Antibody Fv variants against the B5 domain of a phenylalanine--tRNA ligase

The starting design is an antibody Fv that sits across loops and helices of the B5 domain of the Archaeoglobus fulgidus phenylalanine--tRNA ligase beta subunit. All structures and binding outcomes here are computed predictions, not measurements.

Target: LDVRFMEVDVDEVNSLLGLSLSAEEIKESLEKMRFSCEIEGEKLKVGIPPYRADIMHEWDVIEDVAIGYGYENITP

Starting design: VH: EVQLVESGGGLVQPGRSLRLSCTASGFTFEKYIMSWVRQAPGKGLEWVAEIWDKDQGYHTEYAESVKGRFTISRDDSKSIVYLQMNSLRTEDTALYYCTRINDDYSRSGDDMVTGMDVWGKGTTVTVSS VL: DIQMTQSPSSVSASVGDRVTITCRASQSISNYFNWYQQKPGKAPKLLIYAASTLQSGVPSRFSGSGSGTDFTLTISSLQPEDFASYFCQQWFSLPYTFGGGTKVEME

Here is the predicted structure of the unmutated complex.
């Protein structure tokens, strides 16, 4: 298994998505997309599934937070 | 030969418990995510639960309809995945399938991820007064 | 949750017919989309993964197309062993969801 890890900042997620998610809510959202997540203070250590070659930067992970959270829950 | 065999189904009254087992053979069980899917009579398929491999910490996920009542677990030494079903309801009546999820390029042999690629034949759970 | 709308629910067809089954997802699922075949009393069998890739051992008369939201399974010339039920599935995000199924039966 060749799992990559990225650090994701809770404040960065909320800034980019325009939301106020807790670390736990971000973790739950990413786990729906089969990312592994551990909360480390105000950051998350995110394990990226090996098949996700499209995940190259922190903001790629943040996009998947939005998907896992559910677009219907983000509607204006 | 890759094979999944479910057992433990039966007739039970509402409010009771039942434990399903799925015995796996023919593959490196501990490397795979395992899952349960059910099909109620005359209805479509419904995903129930999954449990990740050991390297990913045995993380579990559940459908909202079963969360808090069902527990998925696994014993890698025996190549068995379990579904403990508590507080059963009539709407839990279904044929329960065990499935294997191939989400790792190395398992596909040509770097392809196939998803639920092996299923058992299922075990029937009937919840009735 | 991502809804998978499969049509038709049943098809009456003869050997040699071309059969087309469709699924539509309520939002984009990229190519995290599979087709399954199931005969009565048997385990479901993976036919096509990644929307269009045939699983090993699946005859070339089966084909899949589509991406994003609209997906199609085609059987180019129906054979006697193809009378079965067919299901689509997304596994892009939890909960995984399935189409309602299509029963292909002899006319």
């Amino acid at each position: 298994l060749d799992v990559r890890f990225m650090e994701v900042d809770v404040d960065e997620v909320n800034s980019l998505l325009g939301l106020s998610l807790s670390a736990e809510e971000i973790k739950e959202s990413l786990e729906k997309m089969r990312f592994s997540c551990e909360i480390e203070g105000e950051k998350l250590k995110v394990g990226i599934p090996p098949y996700r070659a499209d995940i190259m930067h922190e903001w790629d992970v943040i996009e998947d937070v939005a998907i896992g959270y559910g677009y219907e829950n983000i509607t204006p | 030969e890759v094979q999944l065999v479910e057992s433990g189904g039966g007739l039970v009254q509402p409010g009771r418990s039942l434990r399903l087992s799925c015995t796996a053979s023919g593959f490196t069980f501990e490397k795979y995510i395992m899952s349960w899917v059910r099909q109620a009579p005359g209805k479509g398929l419904e995903w129930v639960a999954e449990i990740w491999d050991k390297d990913q910490g045995y993380h579990t996920e559940y459908a909202e309809s079963v969360k808090g009542r069902f527990t998925i677990s696994r014993d890698d030494s025996k190549s068995i995945v379990y579904l403990q079903m508590n507080s059963l309801r009539t709407e839990d009546t279904a044929l329960y399938y065990c499935t294997r999820i191939n989400d790792d390029y190395s398992r596909s042999g040509d770097d392809m991820v196939t998803g639920m690629d092996v299923w058992g034949k299922g075990t029937t759970v009937t919840v009735s007064s | 949750d991502i809804q998978m709308t499969q049509s038709p629910s049943s098809v009456s067809a003869s050997v040699g017919d071309r059969v087309t089954i469709t699924c539509r997802a309520s939002q984009s699922i990229s190519n995290y989309f599979n087709w399954y075949q199931q005969k009565p009393g048997k385990a479901p069998k993976l036919l096509i993964y990644a929307a269009s890739t045939l699983q090993s051992g699946v005859p070339s008369r089966f084909s899949g197309s589509g991406s994003g939201t609209d997906f199609t399974l085609t059987i180019s010339s129906l054979q006697p062993e193809d009378f079965a039920s067919y299901f689509c599935q997304q596994w892009f995000s939890l909960p995984y969801t399935f189409g309602g199924g299509t029963k292909v039966e002899m006319e």

Numbering is sequential along each chain; binder residues are labelled heavy or light, and unlabelled residues are the target's. Heavy Trp52 lies against Arg34, Phe35 and Ser36, while CDR-H3 and light Tyr32 gather around Tyr51. CDR-L3 follows Lys32 to Arg34 and reaches Ile67. Each candidate modifies the baseline, the best design so far.

Combining heavy p.Asp53Tyr, p.His59Asn and p.Tyr105Leu with light p.Trp91Tyr is expected to lower affinity. In the baseline, heavy Tyr105 and light Trp91 pack against and hydrogen-bond to Tyr51 and Arg34, respectively. Smaller replacements may loosen both patches, but the candidate cannot be placed reliably.

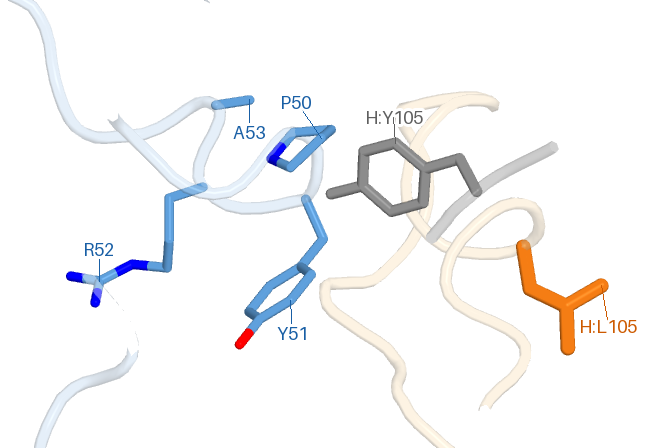
Heavy p.Tyr105Leu near Pro50 and Tyr51, with the old side chain gray, the new one orange and target residues blue. Each close-up shows one of several predicted models, with close polar atoms joined by dashes; the text goes by what most predictions agree on, which may be fewer bonds.

Heavy p.Asp103Phe is predicted to leave binding about unchanged. The new CDR-H3 ring keeps the contact with Tyr51 and also reaches Arg34, without evident benefit, so the baseline stands.

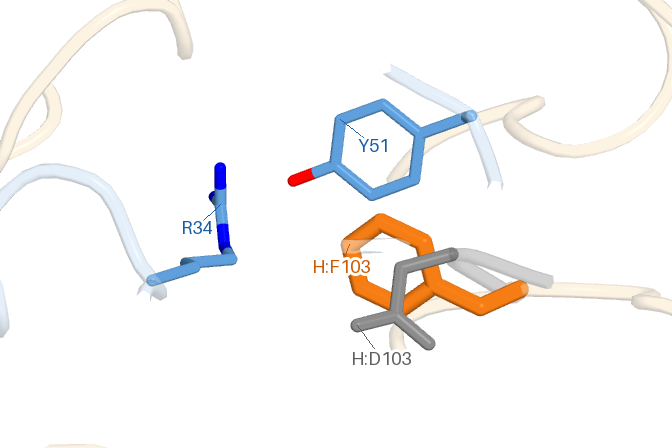
Heavy p.Asp103Phe with target Arg34 and Tyr51.

For heavy p.Trp52His with light p.Leu94Pro, the predicted effect on binding is unfavorable. The pair shrinks the CDR-H2 ring covering Arg34 to Ser36 and alters a CDR-L3 backbone that bonds to Lys32. No dependable pose shows which matters more.

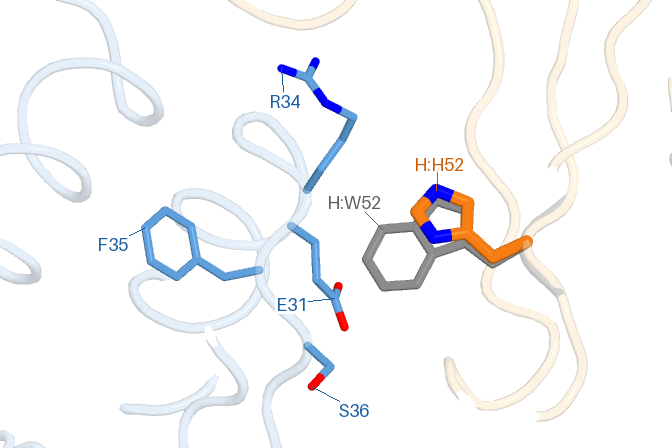
Heavy p.Trp52His, overlaid on the baseline pose, with target Arg34 to Ser36.

The variant with only light p.Leu94Pro is predicted to bind worse. Leucine rests against Lys32, and their backbones share a hydrogen bond. Proline has no amide hydrogen and restricts the loop, so it may break this pairing, although the new geometry is uncertain.

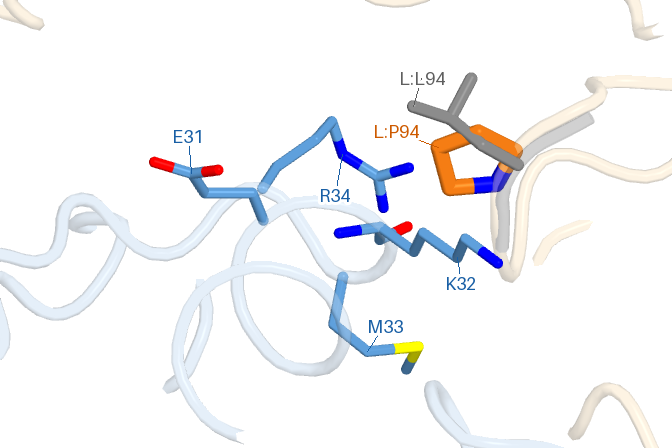
Light p.Leu94Pro, overlaid on the baseline pose, with target Glu31 to Arg34.

As modelled, light p.Tyr32Asn likely disfavors complex formation. The CDR-L1 tyrosine lies against Tyr51, which a short amide may cover less well. The candidate has no trustworthy placement to confirm this.

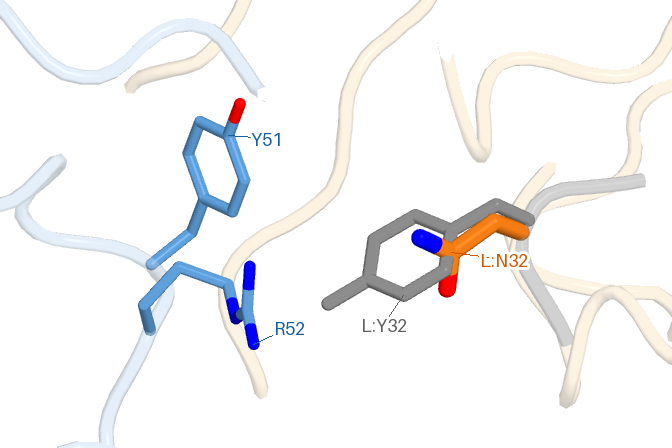
Light p.Tyr32Asn with target Tyr51 and Arg52.

Heavy p.His59Arg with light p.Tyr96Asp is expected to raise affinity greatly. In CDR-H2, heavy Arg59 exchanges histidine's contact with Glu31 for packing against Ser36 and hydrogen bonds to the Arg34 and Phe35 backbone. In CDR-L3, light Asp96 forms a salt bridge with Arg34, which tyrosine only grazes. The pose shifts, parting heavy Glu61 from the like-charged Glu31 and light Tyr32 from Tyr51. Better polar complementarity plausibly explains the gain, and both mutations enter the baseline.

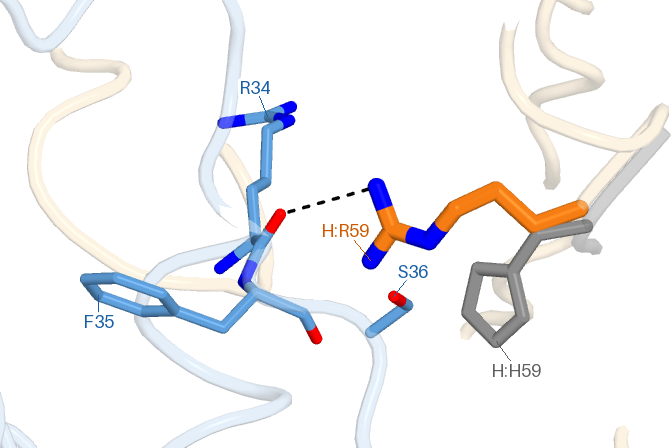
Heavy p.His59Arg with target Arg34 to Ser36, the earlier binder overlaid on the candidate's pose.

Heavy p.Glu50Trp and p.Arg59Tyr with light p.Trp91Met and p.Asp96Gln are predicted to weaken binding sharply. Heavy Glu50, in CDR-H2, and light Asp96 both form salt bridges with Arg34. Neutral replacements presumably leave its charge unpaired, and no convincing complex emerges.

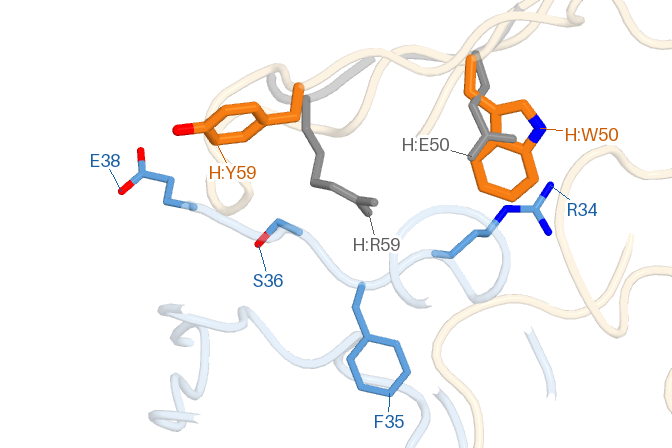
Heavy p.Arg59Tyr and p.Glu50Trp, overlaid on the baseline pose, with target Arg34 to Ser36.

For heavy p.Arg59Met, p.Asp111Asn and p.Val113Leu with light p.Asp96Gln, the computed call is strongly unfavorable. Methionine cannot reproduce arginine's hydrogen bonds, and glutamine cannot form the Arg34 salt bridge. With the pose unresolved, the CDR-H3 changes beside Tyr51 may also contribute.

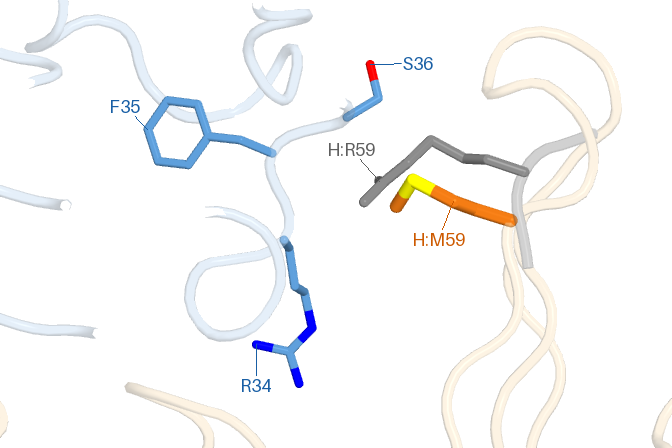
Heavy p.Arg59Met with target Arg34 to Ser36.

The candidate carrying heavy p.Trp52Ser and p.Gly57Thr with light p.Ser93Asp and p.Leu94Ala is predicted to bind far worse. Heavy Trp52 and light Leu94 both press against Arg34 in the baseline. Trimming them may expose that residue, though the resulting arrangement is unclear.

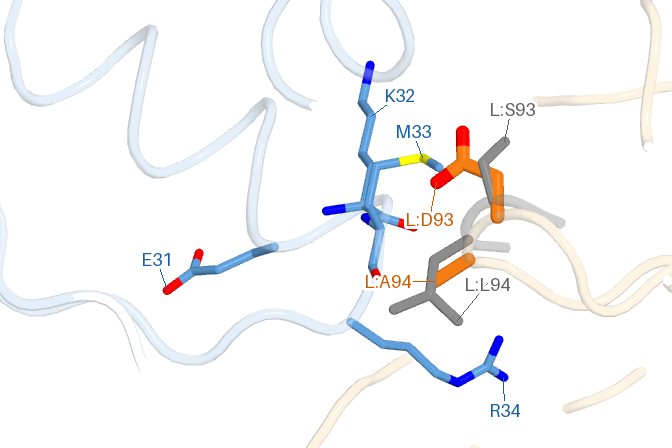
Light p.Leu94Ala and p.Ser93Asp, overlaid on the baseline pose, with target Lys32 to Arg34.

As modelled, heavy p.Tyr105Gly and p.Asp111Ser with light p.Ser93Arg and p.Leu94Ser likely disfavor complex formation. Light Arg93 gains a salt bridge with Glu72 and a hydrogen bond to the Ile67 backbone. However, heavy Gly105 gives up packing against Leu1, Pro50 and Tyr51, light Ser94 keeps Lys32 but loses Arg34, and heavy Glu61 again approaches Glu31. These costs appear to outweigh the new bonds.

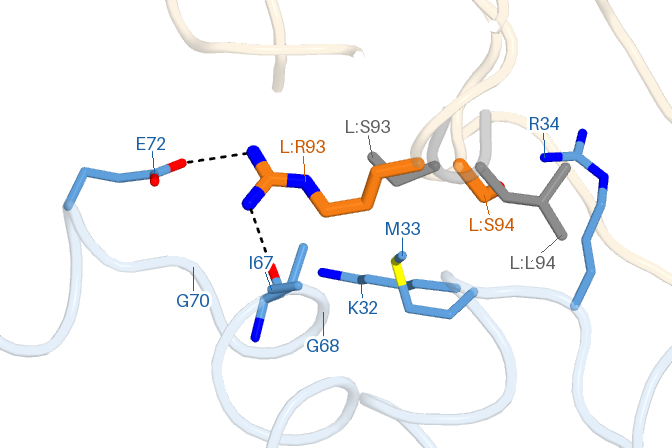
Light p.Ser93Arg and p.Leu94Ser with target Lys32, Ile67 and Glu72.

Heavy p.Asp103Phe and p.Tyr105Phe with light p.Tyr32Arg and p.Phe92Tyr are expected to raise affinity. Heavy Phe103 covers Pro50 and Tyr51, whereas the baseline aspartate has no stable contact, and heavy Phe105 retains Leu1 and Pro50. Light Tyr92 still meets Met33 and Ile67, while light Arg32 sits near the like-charged Arg52. Heavy Phe103, neutral earlier, may suit the shifted pose, but its effect is not isolated here. All four mutations are carried forward.

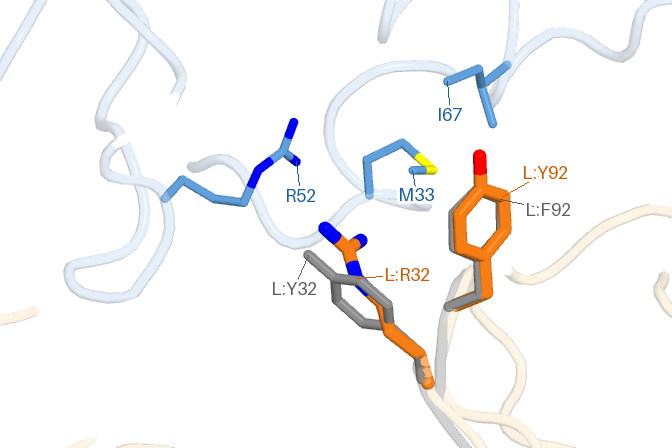
Light p.Phe92Tyr and p.Tyr32Arg with target Met33, Arg52 and Ile67.

Heavy p.Trp52Val is predicted to weaken binding. Tryptophan offers Arg34 a broad aromatic face, generally a good partner for arginine. Valine seems too short to substitute and makes no lasting target contact.

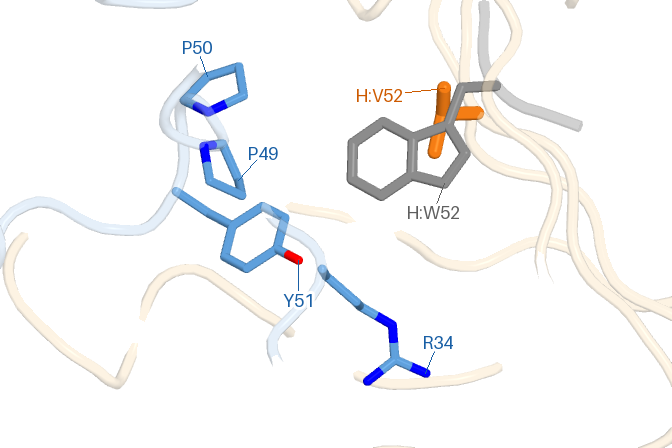
Heavy p.Trp52Val with target Arg34 and Pro49 to Tyr51.

For light p.Trp91Tyr and p.Ser93Ala, the prediction is strongly unfavorable. Light Trp91 bonds to Arg34 through its backbone and leans on Tyr51, whereas tyrosine merely brushes Arg34. Light position 93 stays marginal to Lys32 and Met33, so the lost tryptophan is the likelier, though unproven, cause.

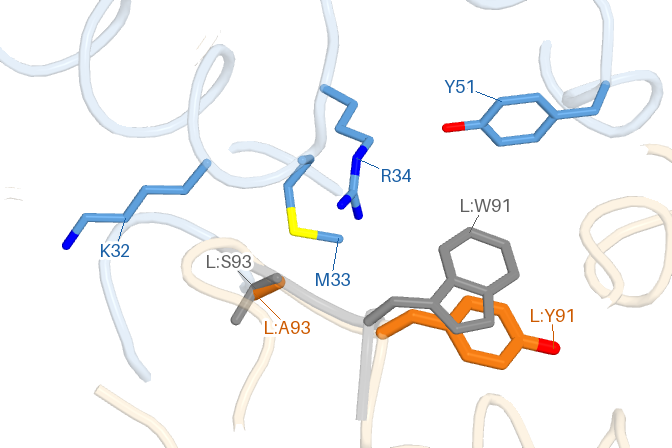
Light p.Trp91Tyr and p.Ser93Ala with target Lys32 to Arg34 and Tyr51.

The candidate combining heavy p.Glu50Tyr with light p.Tyr92Trp, p.Ser93Glu and p.Leu94Trp is expected to bind much worse. It removes an acidic partner of Arg34 and may crowd CDR-L3 against Lys32 and Met33, but yields no reliable structure in which to check this.

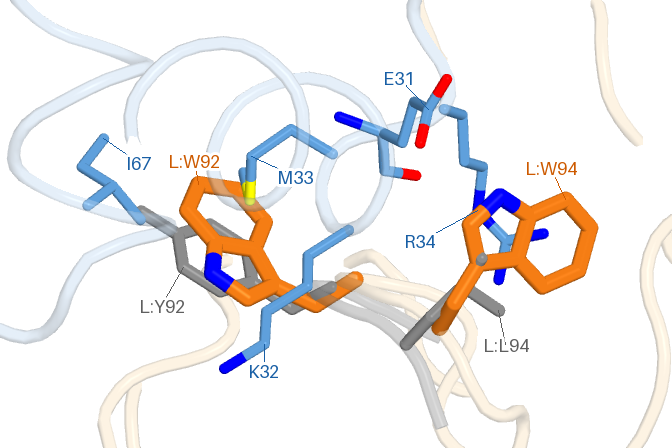
Light p.Leu94Trp and p.Tyr92Trp, overlaid on the baseline pose, with target Lys32, Met33 and Ile67.

Light p.Tyr92Phe is predicted to favor complex formation. Both rings contact the helical residues Met33 and Ile67, so contacts alone do not explain the gain; this nonpolar patch may accommodate a hydroxyl poorly. The restored phenylalanine joins the baseline.

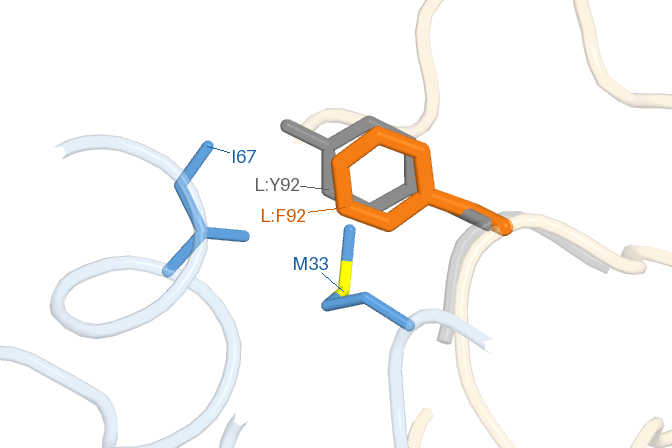
Light p.Tyr92Phe with target Met33 and Ile67.

Heavy p.Trp52Lys is expected to lower affinity greatly. Lysine only skims Arg34, heavy Arg59 loses its hydrogen bond to that residue's backbone, and heavy Glu61 nears Glu31. A positive charge beside Arg34 probably compounds the loss of aromatic packing also seen with valine.

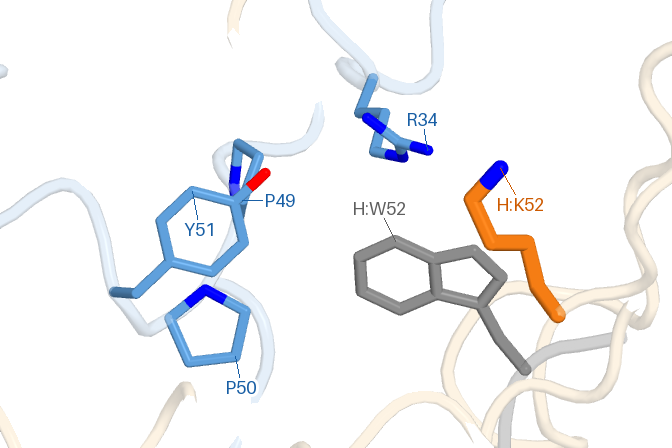
Heavy p.Trp52Lys with target Arg34 and Pro49 to Tyr51.

Heavy p.Trp52Asp and p.Phe103Lys with light p.Arg32Trp and p.Asp96Tyr are predicted to weaken binding severely. The like charge near Arg52 disappears, but so do a ring and a salt bridge at Arg34 and a ring at Pro50 and Tyr51. Those losses presumably dominate, although the pose is undetermined.

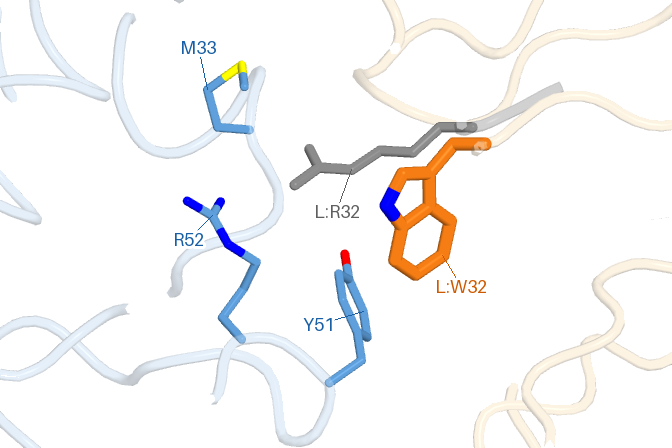
Light p.Arg32Trp, overlaid on the baseline pose, with target Met33, Tyr51 and Arg52.

For heavy p.Arg59His with light p.Arg32Leu, p.Ser93Phe and p.Leu94Gly, the computed call is strongly unfavorable. Histidine may not reach the Arg34 backbone as arginine does, and glycine has no side chain to set against Lys32 and Arg34. No credible pose helps to separate these effects.

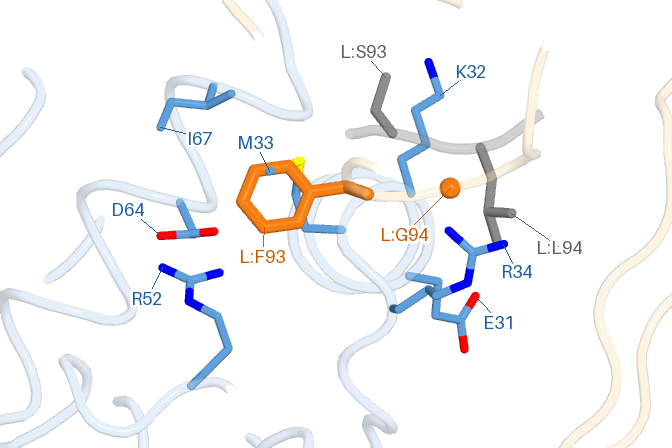
Light p.Ser93Phe and p.Leu94Gly, overlaid on the baseline pose, with target Lys32 to Arg34 and Ile67.

The best design overall carries heavy p.His59Arg, p.Asp103Phe and p.Tyr105Phe with light p.Tyr32Arg and p.Tyr96Asp. It is predicted to bind far better than the start, with a confidently modelled interface.

Final design: VH: EVQLVESGGGLVQPGRSLRLSCTASGFTFEKYIMSWVRQAPGKGLEWVAEIWDKDQGYRTEYAESVKGRFTISRDDSKSIVYLQMNSLRTEDTALYYCTRINFDFSRSGDDMVTGMDVWGKGTTVTVSS VL: DIQMTQSPSSVSASVGDRVTITCRASQSISNRFNWYQQKPGKAPKLLIYAASTLQSGVPSRFSGSGSGTDFTLTISSLQPEDFASYFCQQWFSLPDTFGGGTKVEME

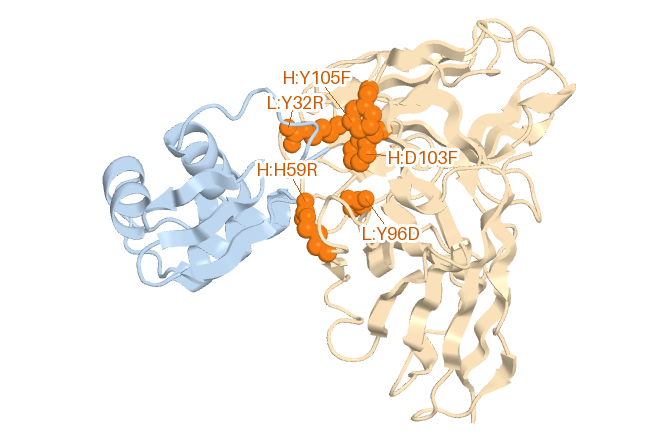
The final complex, with the target pale blue, the binder pale orange and side chains that differ from the start as orange spheres.

The predictions favor a binder that surrounds Arg34, with acids at heavy 50 and light 96, tryptophan at heavy 52, and arginine at heavy 59 bonding to the target backbone. In CDR-L3 they favor light Trp91 spanning Arg34 and Tyr51, light Phe92 against Met33 and Ile67, and light Leu94 pairing backbones with Lys32. Nonpolar heavy Phe103, Phe105, Met112 and Val113 together cover Leu1, Pro50 and Tyr51. Several of these preferences rest on grouped mutations, and light Arg32 has no demonstrated benefit of its own. The predictions argue against removing the acids around Arg34, stripping aromatic cover from the Tyr51 loop, or placing a small or positive residue at heavy 52, tyrosine at light 92 or proline at light 94.